A nanobody against TonB from Erythrobacteraceae

The starting design was a 114-residue nanobody (VHH) with no well-defined position on its target, the energy transducer TonB from Erythrobacteraceae. All structures and binding outcomes here were computed, and none was measured in an assay.

The target, possibly a single domain of the protein: VPSGAMNCTVTLMRSAPLQRAPPPPPPSVPPTQAQPRNAAEWITTSDYRPSWVSREYTGTVTVSLNVGANGRVAGCNVTGGSAPQELKDASCRLIERRARFNAATRNGDDVAGTYTTSIRWQLPD

The starting nanobody: QVQLVESGGGLVQAEGSLRLSCLVSGDVPDILYMGWYRQAPGKQREFVARIYLDDVTKYADSVRGRFTISKDNSKKTLYLQMGSLQPEDTAVYYCRLRASGSYWGQGTQVTVSS

A model of the two together, with the target as the first chain:
């Protein structure tokens, strides 16, 4: 073998197809927004106080929710709506206690996010 | 099991008075209000009066000033005092209890003759 046999272990260099293609980049994961799991359970008819019923308090409450990475509401801010203030205050109290979310995600990880929604208080006929 | 039983109906002369009663038996959670409705022959059932848990009352325009709704919680009874009755008040009167759904009595006939 020519002394280049060691150079034919250039096969080593050639077979150093130890050069593997770099691993493909991981698939991108699209971000997602916070989504409620139990919106229908946030406010029920039994939450109407008698004086609200007799005063026929109705209307909408628009809220901005800070949703933690754990899917719980960390803050509730009334941003609008036609409802009387007592219904606005009650809406945030009830949502903070009862709402559960699938948290927002970024790169597959749960992260804090915001969620805006409107609550309609209606009296049954 | 919840039942509403009306009584006190009958025949009365125009300008007369009647007092209707509605006895509630059984327990109903989350009551919103109780009230009276009426249905004259050939007409749709119409609202007469209601009373809320906090004792606020509301009346149909056609009976305001002549009828008074009240309740006695200890007797589980709803009342309708009807004064200055006119032939147009002739109808079957129904008691209603409103909660998540509605409960209705079987009705009591009131007939006002001229």
């Amino acid at each position: 073998v020519p002394s280049g046999a060691m150079n034919c272990t250039v096969t080593l260099m050639r077979s150093a197809p130890l050069q593997r293609a770099p691993p493909p980049p991981p698939p991108s994961v699209p971000p997602t927004q916070a989504q409620p799991r139990n919106a229908a359970e946030w406010i029920t008819t039994s939450d109407y106080r008698p004086s609200w019923v007799s005063r026929e308090y109705t209307g909408t409450v628009t809220v901005s929710l800070n949703v933690g990475a754990n899917g719980r509401v960390a803050g509730c801010n009334v941003t609008g709506g036609s409802a009387p203030q007592e219904l606005k205050d009650a809406s945030c109290r009830l949502i903070e206690r009862r709402a559960r979310f699938n948290a927002a995600t970024r790169n597959g990880d749960d992260v804090a996010g915001t969620y805006t929604t409107s609550i309609r208080w209606q009296l049954p006929d | 099991q919840v039942q509403l039983v009306e009584s006190g109906g009958g025949l009365v002369q125009a300008e007369g008075s009647l007092r209707l009663s509605c006895l509630v038996s059984g327990d109903v959670p989350d009551i919103l209000y109780m009230g009276w409705y009426r249905q004259a022959p050939g007409k749709q059932r119409e609202f007469v009066a209601r009373i809320y848990l906090d004792d606020v009352t509301k009346y149909a325009d056609s009976v305001r000033g002549r009828f008074t709704i009240s309740k006695d919680n200890s007797k589980k009874t709803l009342y309708l005092q009807m004064g200055s009755l006119q032939p147009e008040d002739t109808a079957v009167y129904y008691c209603r209890l409103r909660a998540s759904g509605s409960y209705w009595g079987q009705g009591t006939q009131v007939t006002v003759s001229s």

Numbering runs sequentially along each chain and follows no antibody scheme. Each candidate was built on, and compared with, the best design so far, called the template. Edits always refer to the nanobody.

1. L32M+Y52R compromised predicted affinity. The edits put a more flexible hydrophobic chain in CDR1 and exchanged a CDR2 aromatic ring for a positive charge. Neither candidate nor template docked reliably, so there were no contacts to explain the loss.

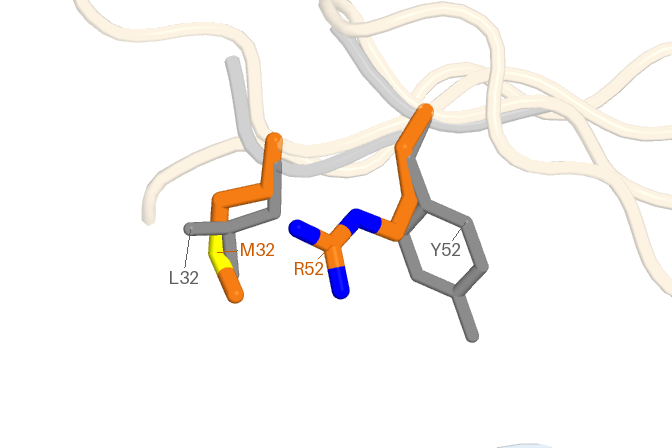
Y52R and L32M with the old binder laid onto the new pose and no target residue near enough to draw; close-ups show old side chains in gray, new ones in orange and target residues in blue. Only one of the repeated predictions is pictured each time, with dashes for its possible hydrogen bonds; the text counts only contacts that most of the models share.

2. Computationally, the nanobody carrying D30P+Y33M+V56G bound less well than the template. Proline restricts the CDR1 backbone, methionine removes a ring and glycine loosens CDR2. The placement stayed uncertain, and no single edit could be blamed.

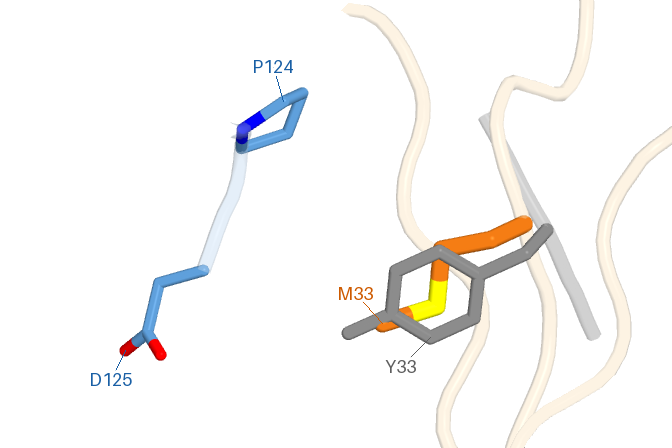
Y33M with target Pro124 and Asp125.

3. With Y52H in the nanobody, predicted affinity fell. As a lone edit, it showed that the smaller, more polar imidazole was disfavored at this CDR2 position, although without a settled pose the structural reason was unclear.

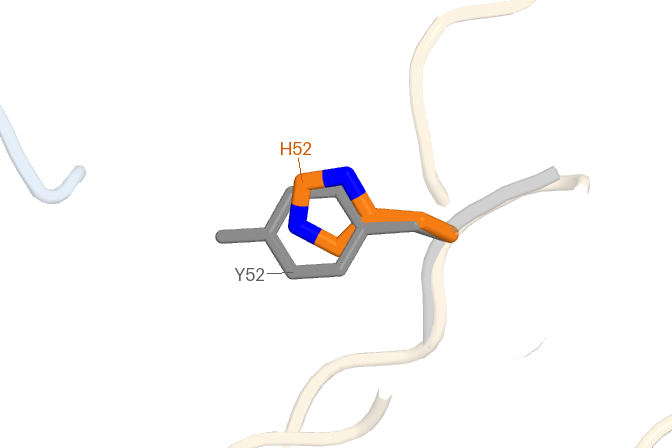
Y52H with the old binder laid onto the new pose and no target residue near enough to draw.

4. D30S+Y33F+R96K weakened predicted binding. These were modest changes: CDR1 lost a charge and a tyrosine hydroxyl, while position 96 in CDR3 stayed positive. No credible interface emerged against which to judge them separately.

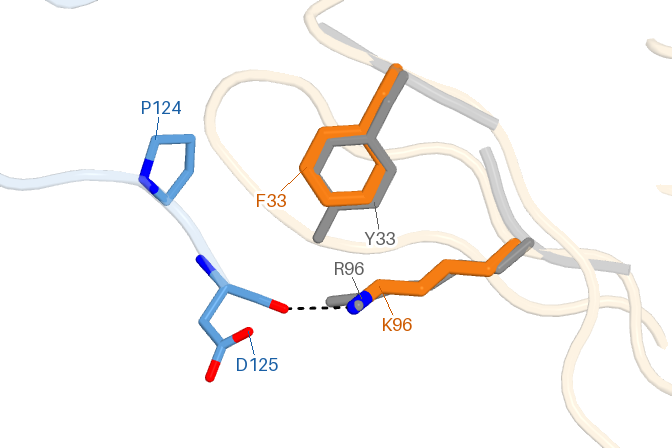
Y33F and R96K with target Pro124 and Asp125.

5. The nanobody carrying D55G+V56I+R98L compared unfavorably with the template in the calculation. It shed a negative charge in CDR2 and a positive one in CDR3, and became more hydrophobic, but still found no definite site.

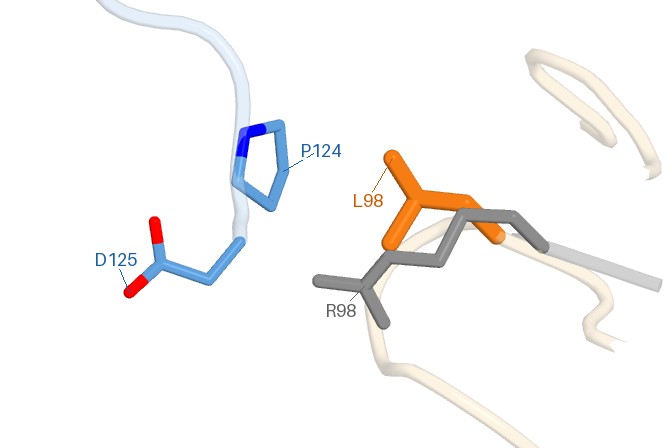
R98L with target Pro124 and Asp125.

6. Putting in Y33E+L53Y lowered expected affinity. A CDR1 ring became a carboxylate, and an aliphatic CDR2 side chain became a ring. The pose was again too uncertain to interpret.

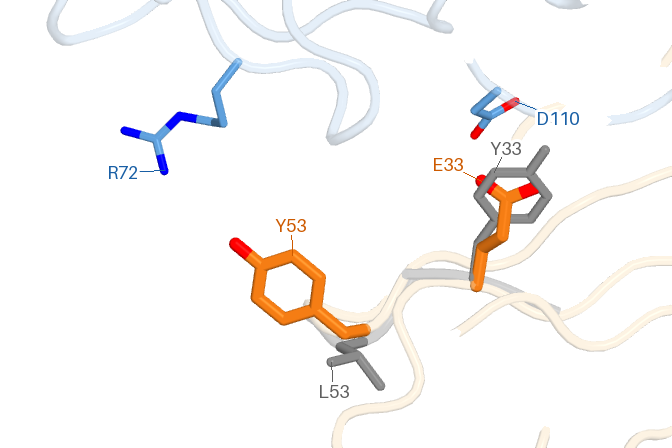
Y33E and L53Y with target Arg72 and Asp110, the old binder laid onto the new pose.

7. Predicted affinity for Y52L+K58H+R98H was reduced. Histidines, largely neutral at physiological pH, replaced two long cationic side chains, and leucine replaced the ring at 52. No trustworthy contacts accounted for the result.

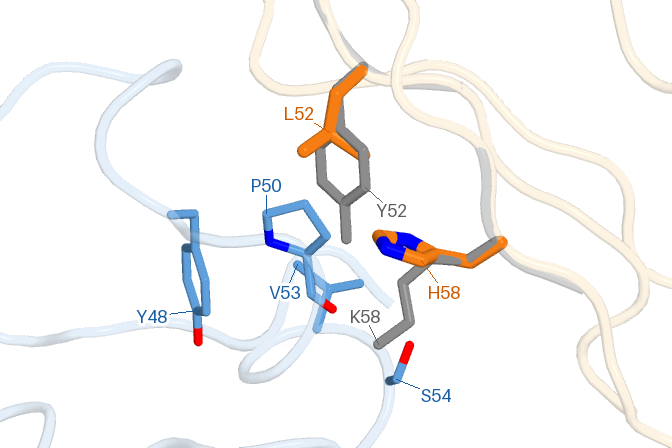
Y52L and K58H with target Tyr48, Pro50, Val53 and Ser54, the old binder laid onto the new pose.

8. With L32G+Y33R+R98H, the nanobody was computed to bind less well than the template. CDR1 traded hydrophobic bulk for flexibility and charge, but the complex remained ill defined. The starting design was still the template.

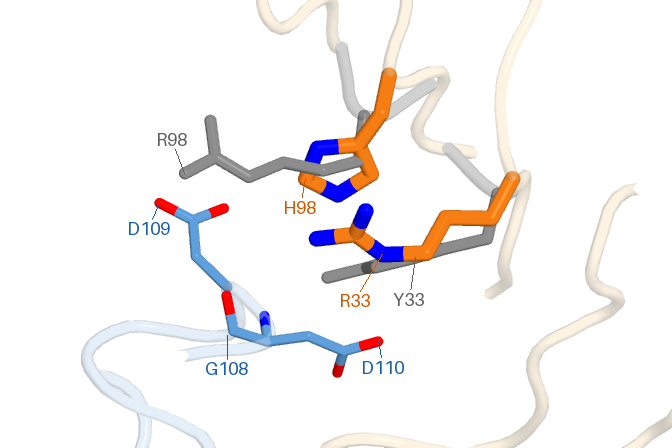
R98H and Y33R with target Gly108, Asp109 and Asp110, the old binder laid onto the new pose.

9. When L53M went in, predicted affinity rose. The nanobody now took up a defined pose, with Met53 of CDR2 resting against target Pro50. Methionine is unbranched and flexible, and may have fitted the proline ring more easily than leucine did. This candidate became the template.

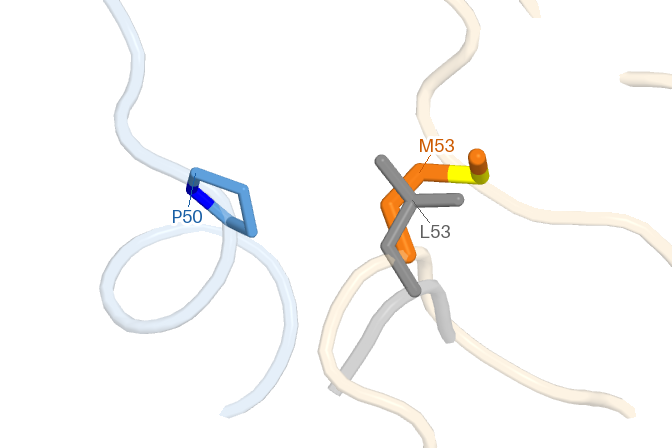
L53M with target Pro50.

10. Y52H+V56L severely compromised predicted affinity. In the template, nanobody Tyr52 lay against target Val53 and Ser54, and nanobody Val56 also leaned on Ser54. With the edits, the defined pose was lost. Histidine had already fared poorly alone and might cover this helical surface less well than tyrosine, but the leucine could also have contributed.

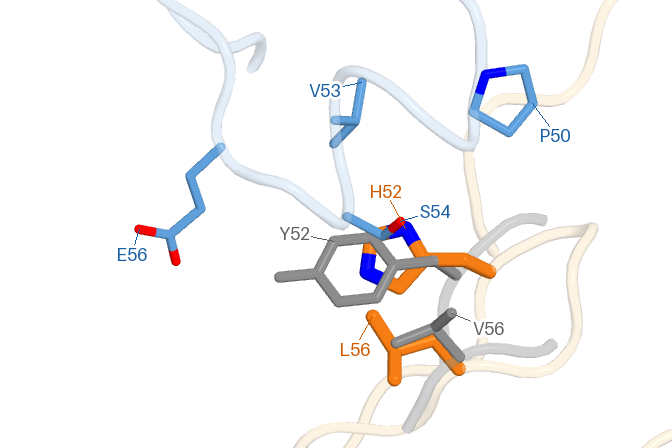
Y52H and V56L with target Pro50, Val53, Ser54 and Glu56.

11. Computationally, the nanobody carrying D30Y+S100A bound better than the template. Its Asp30 had rested on target Ser46; Tyr30 kept that contact and added a hydrogen bond to the backbone of target Tyr48, plausibly thanks to its longer reach. In CDR3, Ser100 had made no consistent contact, whereas Ala100 grazed target Pro124. The tyrosine looked the likelier contributor, though it was not tested alone. Both edits were carried forward.

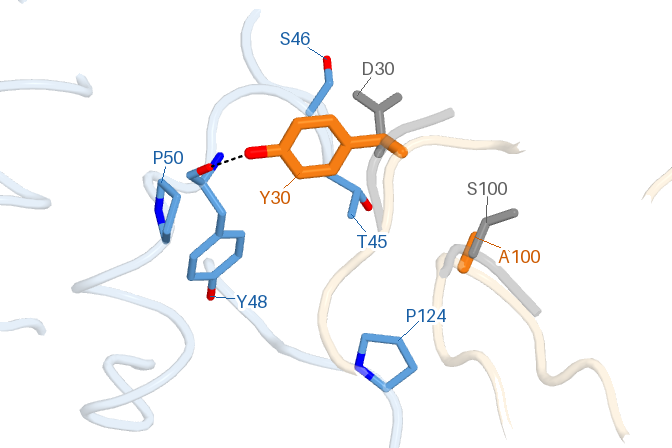
D30Y and S100A with target Thr45, Ser46, Tyr48, Pro50 and Pro124.

12. On introducing Y30T+D54L+R96Y, predicted affinity dropped sharply. Each replaced nanobody residue had made a hydrogen bond: Tyr30 to the backbone of target Tyr48, Asp54 to target Ser54, and Arg96 to the backbone of target Asp125. The candidate no longer docked convincingly. Disturbing polar anchors in all three CDRs at once was a plausible cause, but their shares could not be separated.

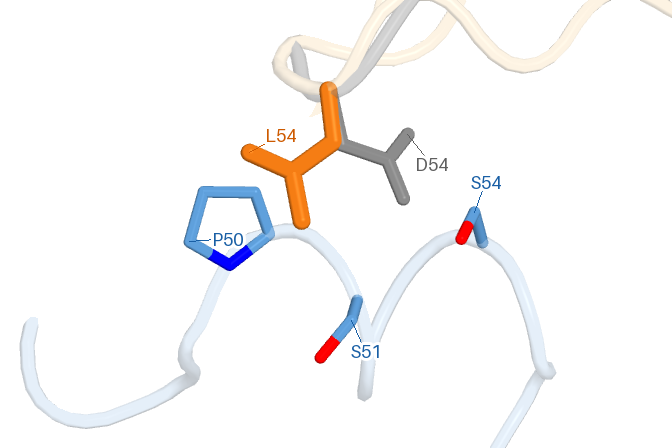
D54L with target Pro50, Ser51 and Ser54, the variant laid onto the template's pose.

13. Y30W+A99L greatly weakened predicted binding. Nanobody Tyr30 had engaged target Ser46 and Tyr48, while Ala99 only brushed target Pro124, and the pose became unreliable once both were enlarged. Tryptophan cannot place a hydrogen-bonding group where tyrosine does, and leucine may have crowded the proline; either could explain the loss.

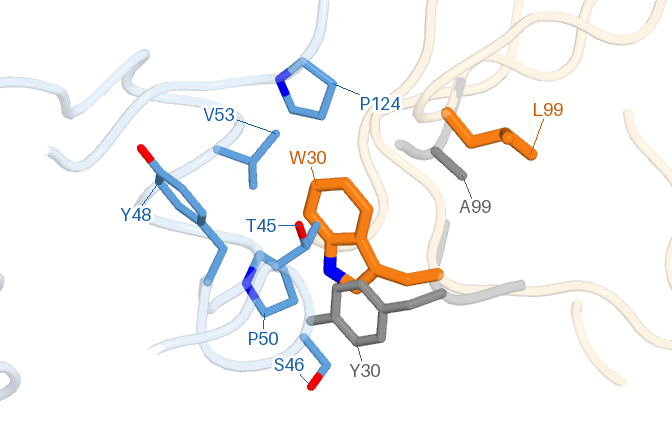
Y30W and A99L with target Thr45, Ser46, Tyr48, Pro50, Val53 and Pro124.

14. The nanobody carrying D54Y was computed to bind far less well than the template. Its Asp54 had sat against target Pro50 while hydrogen-bonding to target Ser54, and changing this residue alone unsettled the whole complex. A short carboxylate is well suited to accepting a bond from a nearby serine hydroxyl. Tyrosine was probably too long to do so, and the leucine in candidate 12 had no polar group to offer.

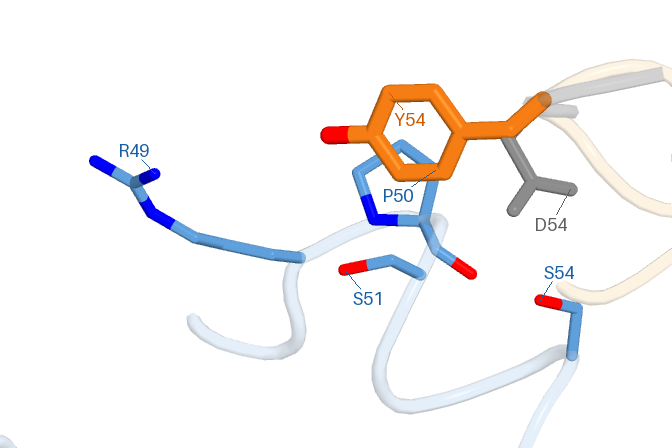
D54Y with target Arg49, Pro50, Ser51 and Ser54, the variant laid onto the template's pose.

15. With M53L+R98L+A100S in place, expected affinity fell steeply, although the pose survived. Leu53 met target Pro50 as methionine had. Leu98 kept the contact with target Pro124 but lost the arginine's packing and backbone hydrogen bond with target Asp125, and Ser100 gave up the light touch on Pro124. A new hydrogen bond from nanobody Tyr52 to target Glu56 did not compensate. Which edit cost most was unresolved.

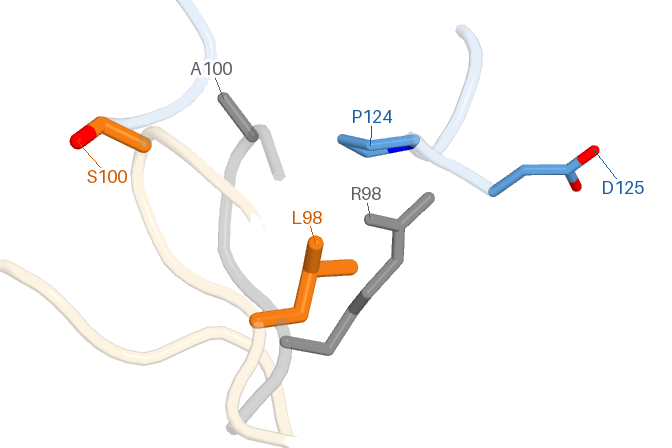
R98L and A100S with target Pro124 and Asp125.

16. Predicted affinity for V56H was severely reduced. Nanobody Val56 had fitted against target Ser54, and with histidine there the docking became uncertain. This single edit suggested that the spot suited a compact side chain, which would also fit the failure of the candidate carrying Leu56.

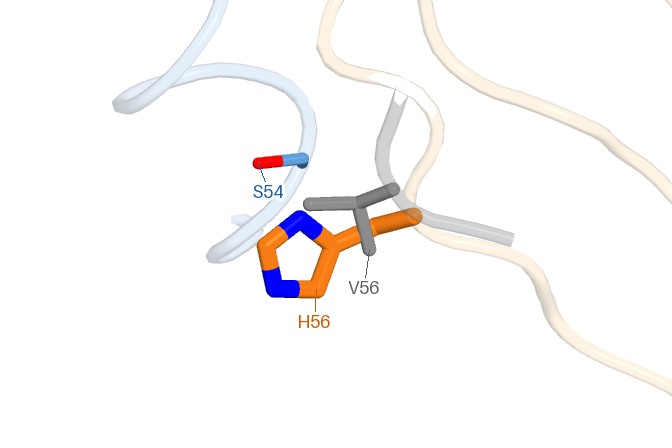
V56H with target Ser54.

17. Computationally, the nanobody carrying Y33F+R98A+A99S bound far better than the template. Tyr33 had only skimmed target Asp125, whereas Phe33 packed against target Pro124, a good partner for an aromatic face. Ala98 gave up the arginine's packing and its hydrogen bond to Asp125, merely grazing Pro124, and Ser99 lightly touched target Thr45 as well as Pro124. Elsewhere, nanobody Tyr30 gained contact with target Thr45, Leu32 with target Tyr48, and Arg50 hydrogen-bonded to the Asp125 backbone. Removing bulk may have let the loops seat more closely, which leucine at 98 might not have allowed, but no edit could take the credit alone. All three entered the template.

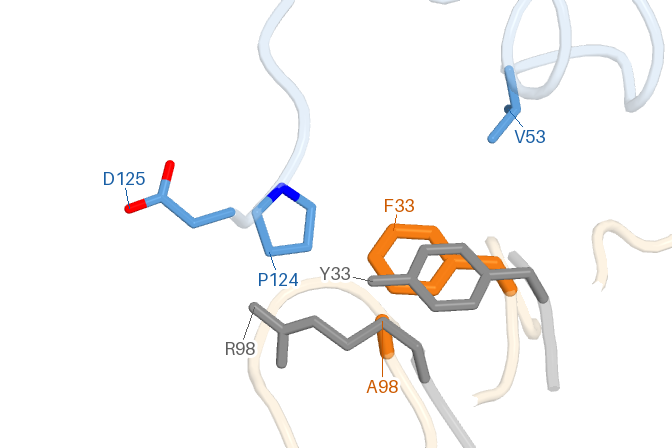
R98A and Y33F with target Val53, Pro124 and Asp125.

18. Adding L32I+V56I+R96T made predicted affinity fall sharply. Nanobody Leu32 had nestled among target Thr45, Tyr48, Val53, Leu123 and Pro124, while Val56 rested on target Ser54 and Arg96 just reached Pro124 and Asp125. No dependable pose remained. Isoleucine branches closer to the backbone than leucine and may have fitted that largely hydrophobic cluster poorly, though extra bulk at 56 or the loss of the arginine could also have mattered.

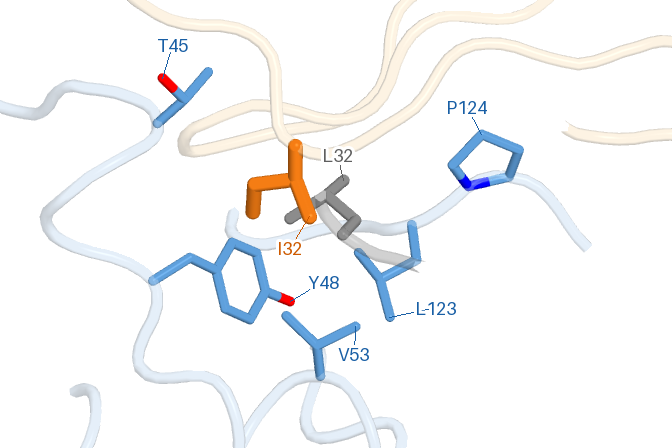
L32I with target Thr45, Tyr48, Val53, Leu123 and Pro124.

19. F33Y+M53L compromised predicted affinity. Tyr33 hydrogen-bonded to the backbone of target Pro124 in place of the phenylalanine's packing, Leu53 still lay on target Pro50, and nanobody Arg50 gained a salt bridge with target Glu56. The new polar contacts may not have repaid the cost of shedding water and losing ring packing. Leucine could equally have been responsible, given candidate 9, although the contacts did not distinguish it from methionine.

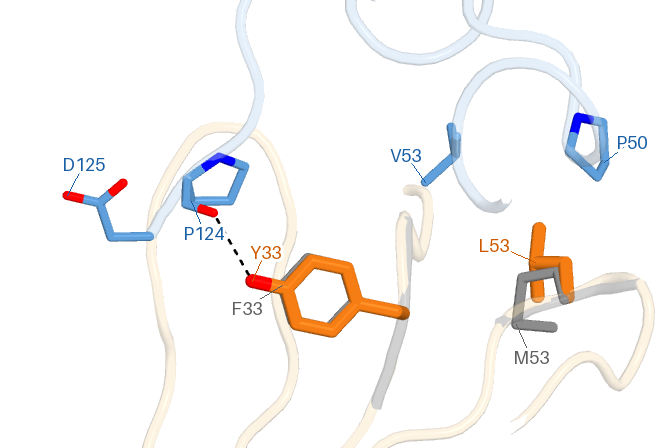
F33Y and M53L with target Pro50, Val53, Pro124 and Asp125.

The best design overall was candidate 17, carrying D30Y+Y33F+L53M+R98A+A99S+S100A relative to the start. It was predicted to bind far better than the starting nanobody, with a confidently modelled interface.

Its sequence: QVQLVESGGGLVQAEGSLRLSCLVSGDVPYILFMGWYRQAPGKQREFVARIYMDDVTKYADSVRGRFTISKDNSKKTLYLQMGSLQPEDTAVYYCRLASAGSYWGQGTQVTVSS

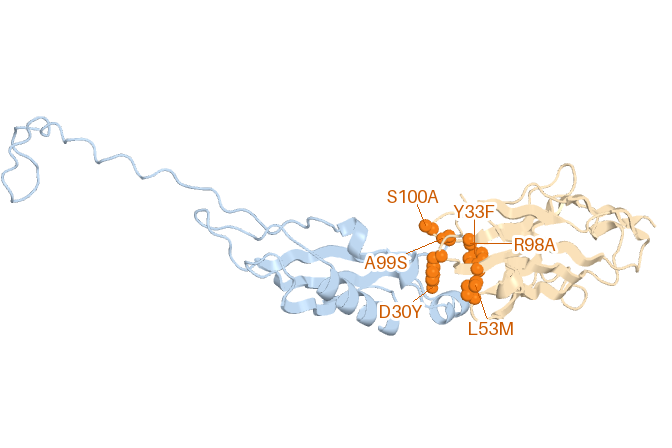
The whole final complex, with the target in pale blue, the nanobody in pale orange and side chains that differ from the start as orange spheres.

The predictions favored a binder that spanned the target's largely helical stretch from Thr45 to Glu56 and its C-terminal loop, Leu123 to Asp125. In CDR1, that meant a leucine at 32 to pack between the two, a phenylalanine at 33 against target Pro124, and a tyrosine at 30 to cover target Thr45 and Ser46 and bond to the Tyr48 backbone.

In CDR2, they favored a flexible methionine at 53 on target Pro50, a short hydrogen-bond acceptor such as aspartate at 54, and a compact valine at 56, the last two both meeting target Ser54. Nanobody Tyr52 covered target Val53 and Ser54 and hydrogen-bonded to target Glu56. Two basic residues completed the interface, Lys58 through a salt bridge with Glu56 and Arg50 through a hydrogen bond to the Asp125 backbone. In CDR3, small side chains at 98 to 100 went with the best prediction.

The clearest things to avoid, from single edits, were histidine at 52 or 56, tyrosine at 54 and leucine in place of methionine at 53. Combined edits also argued, less firmly, against replacing Tyr30, Leu32 or Arg96, or placing leucine at 98 or 99. Added hydrogen bonds and salt bridges did not by themselves improve predicted binding, which seemed to depend on close packing around target Pro50 and Pro124.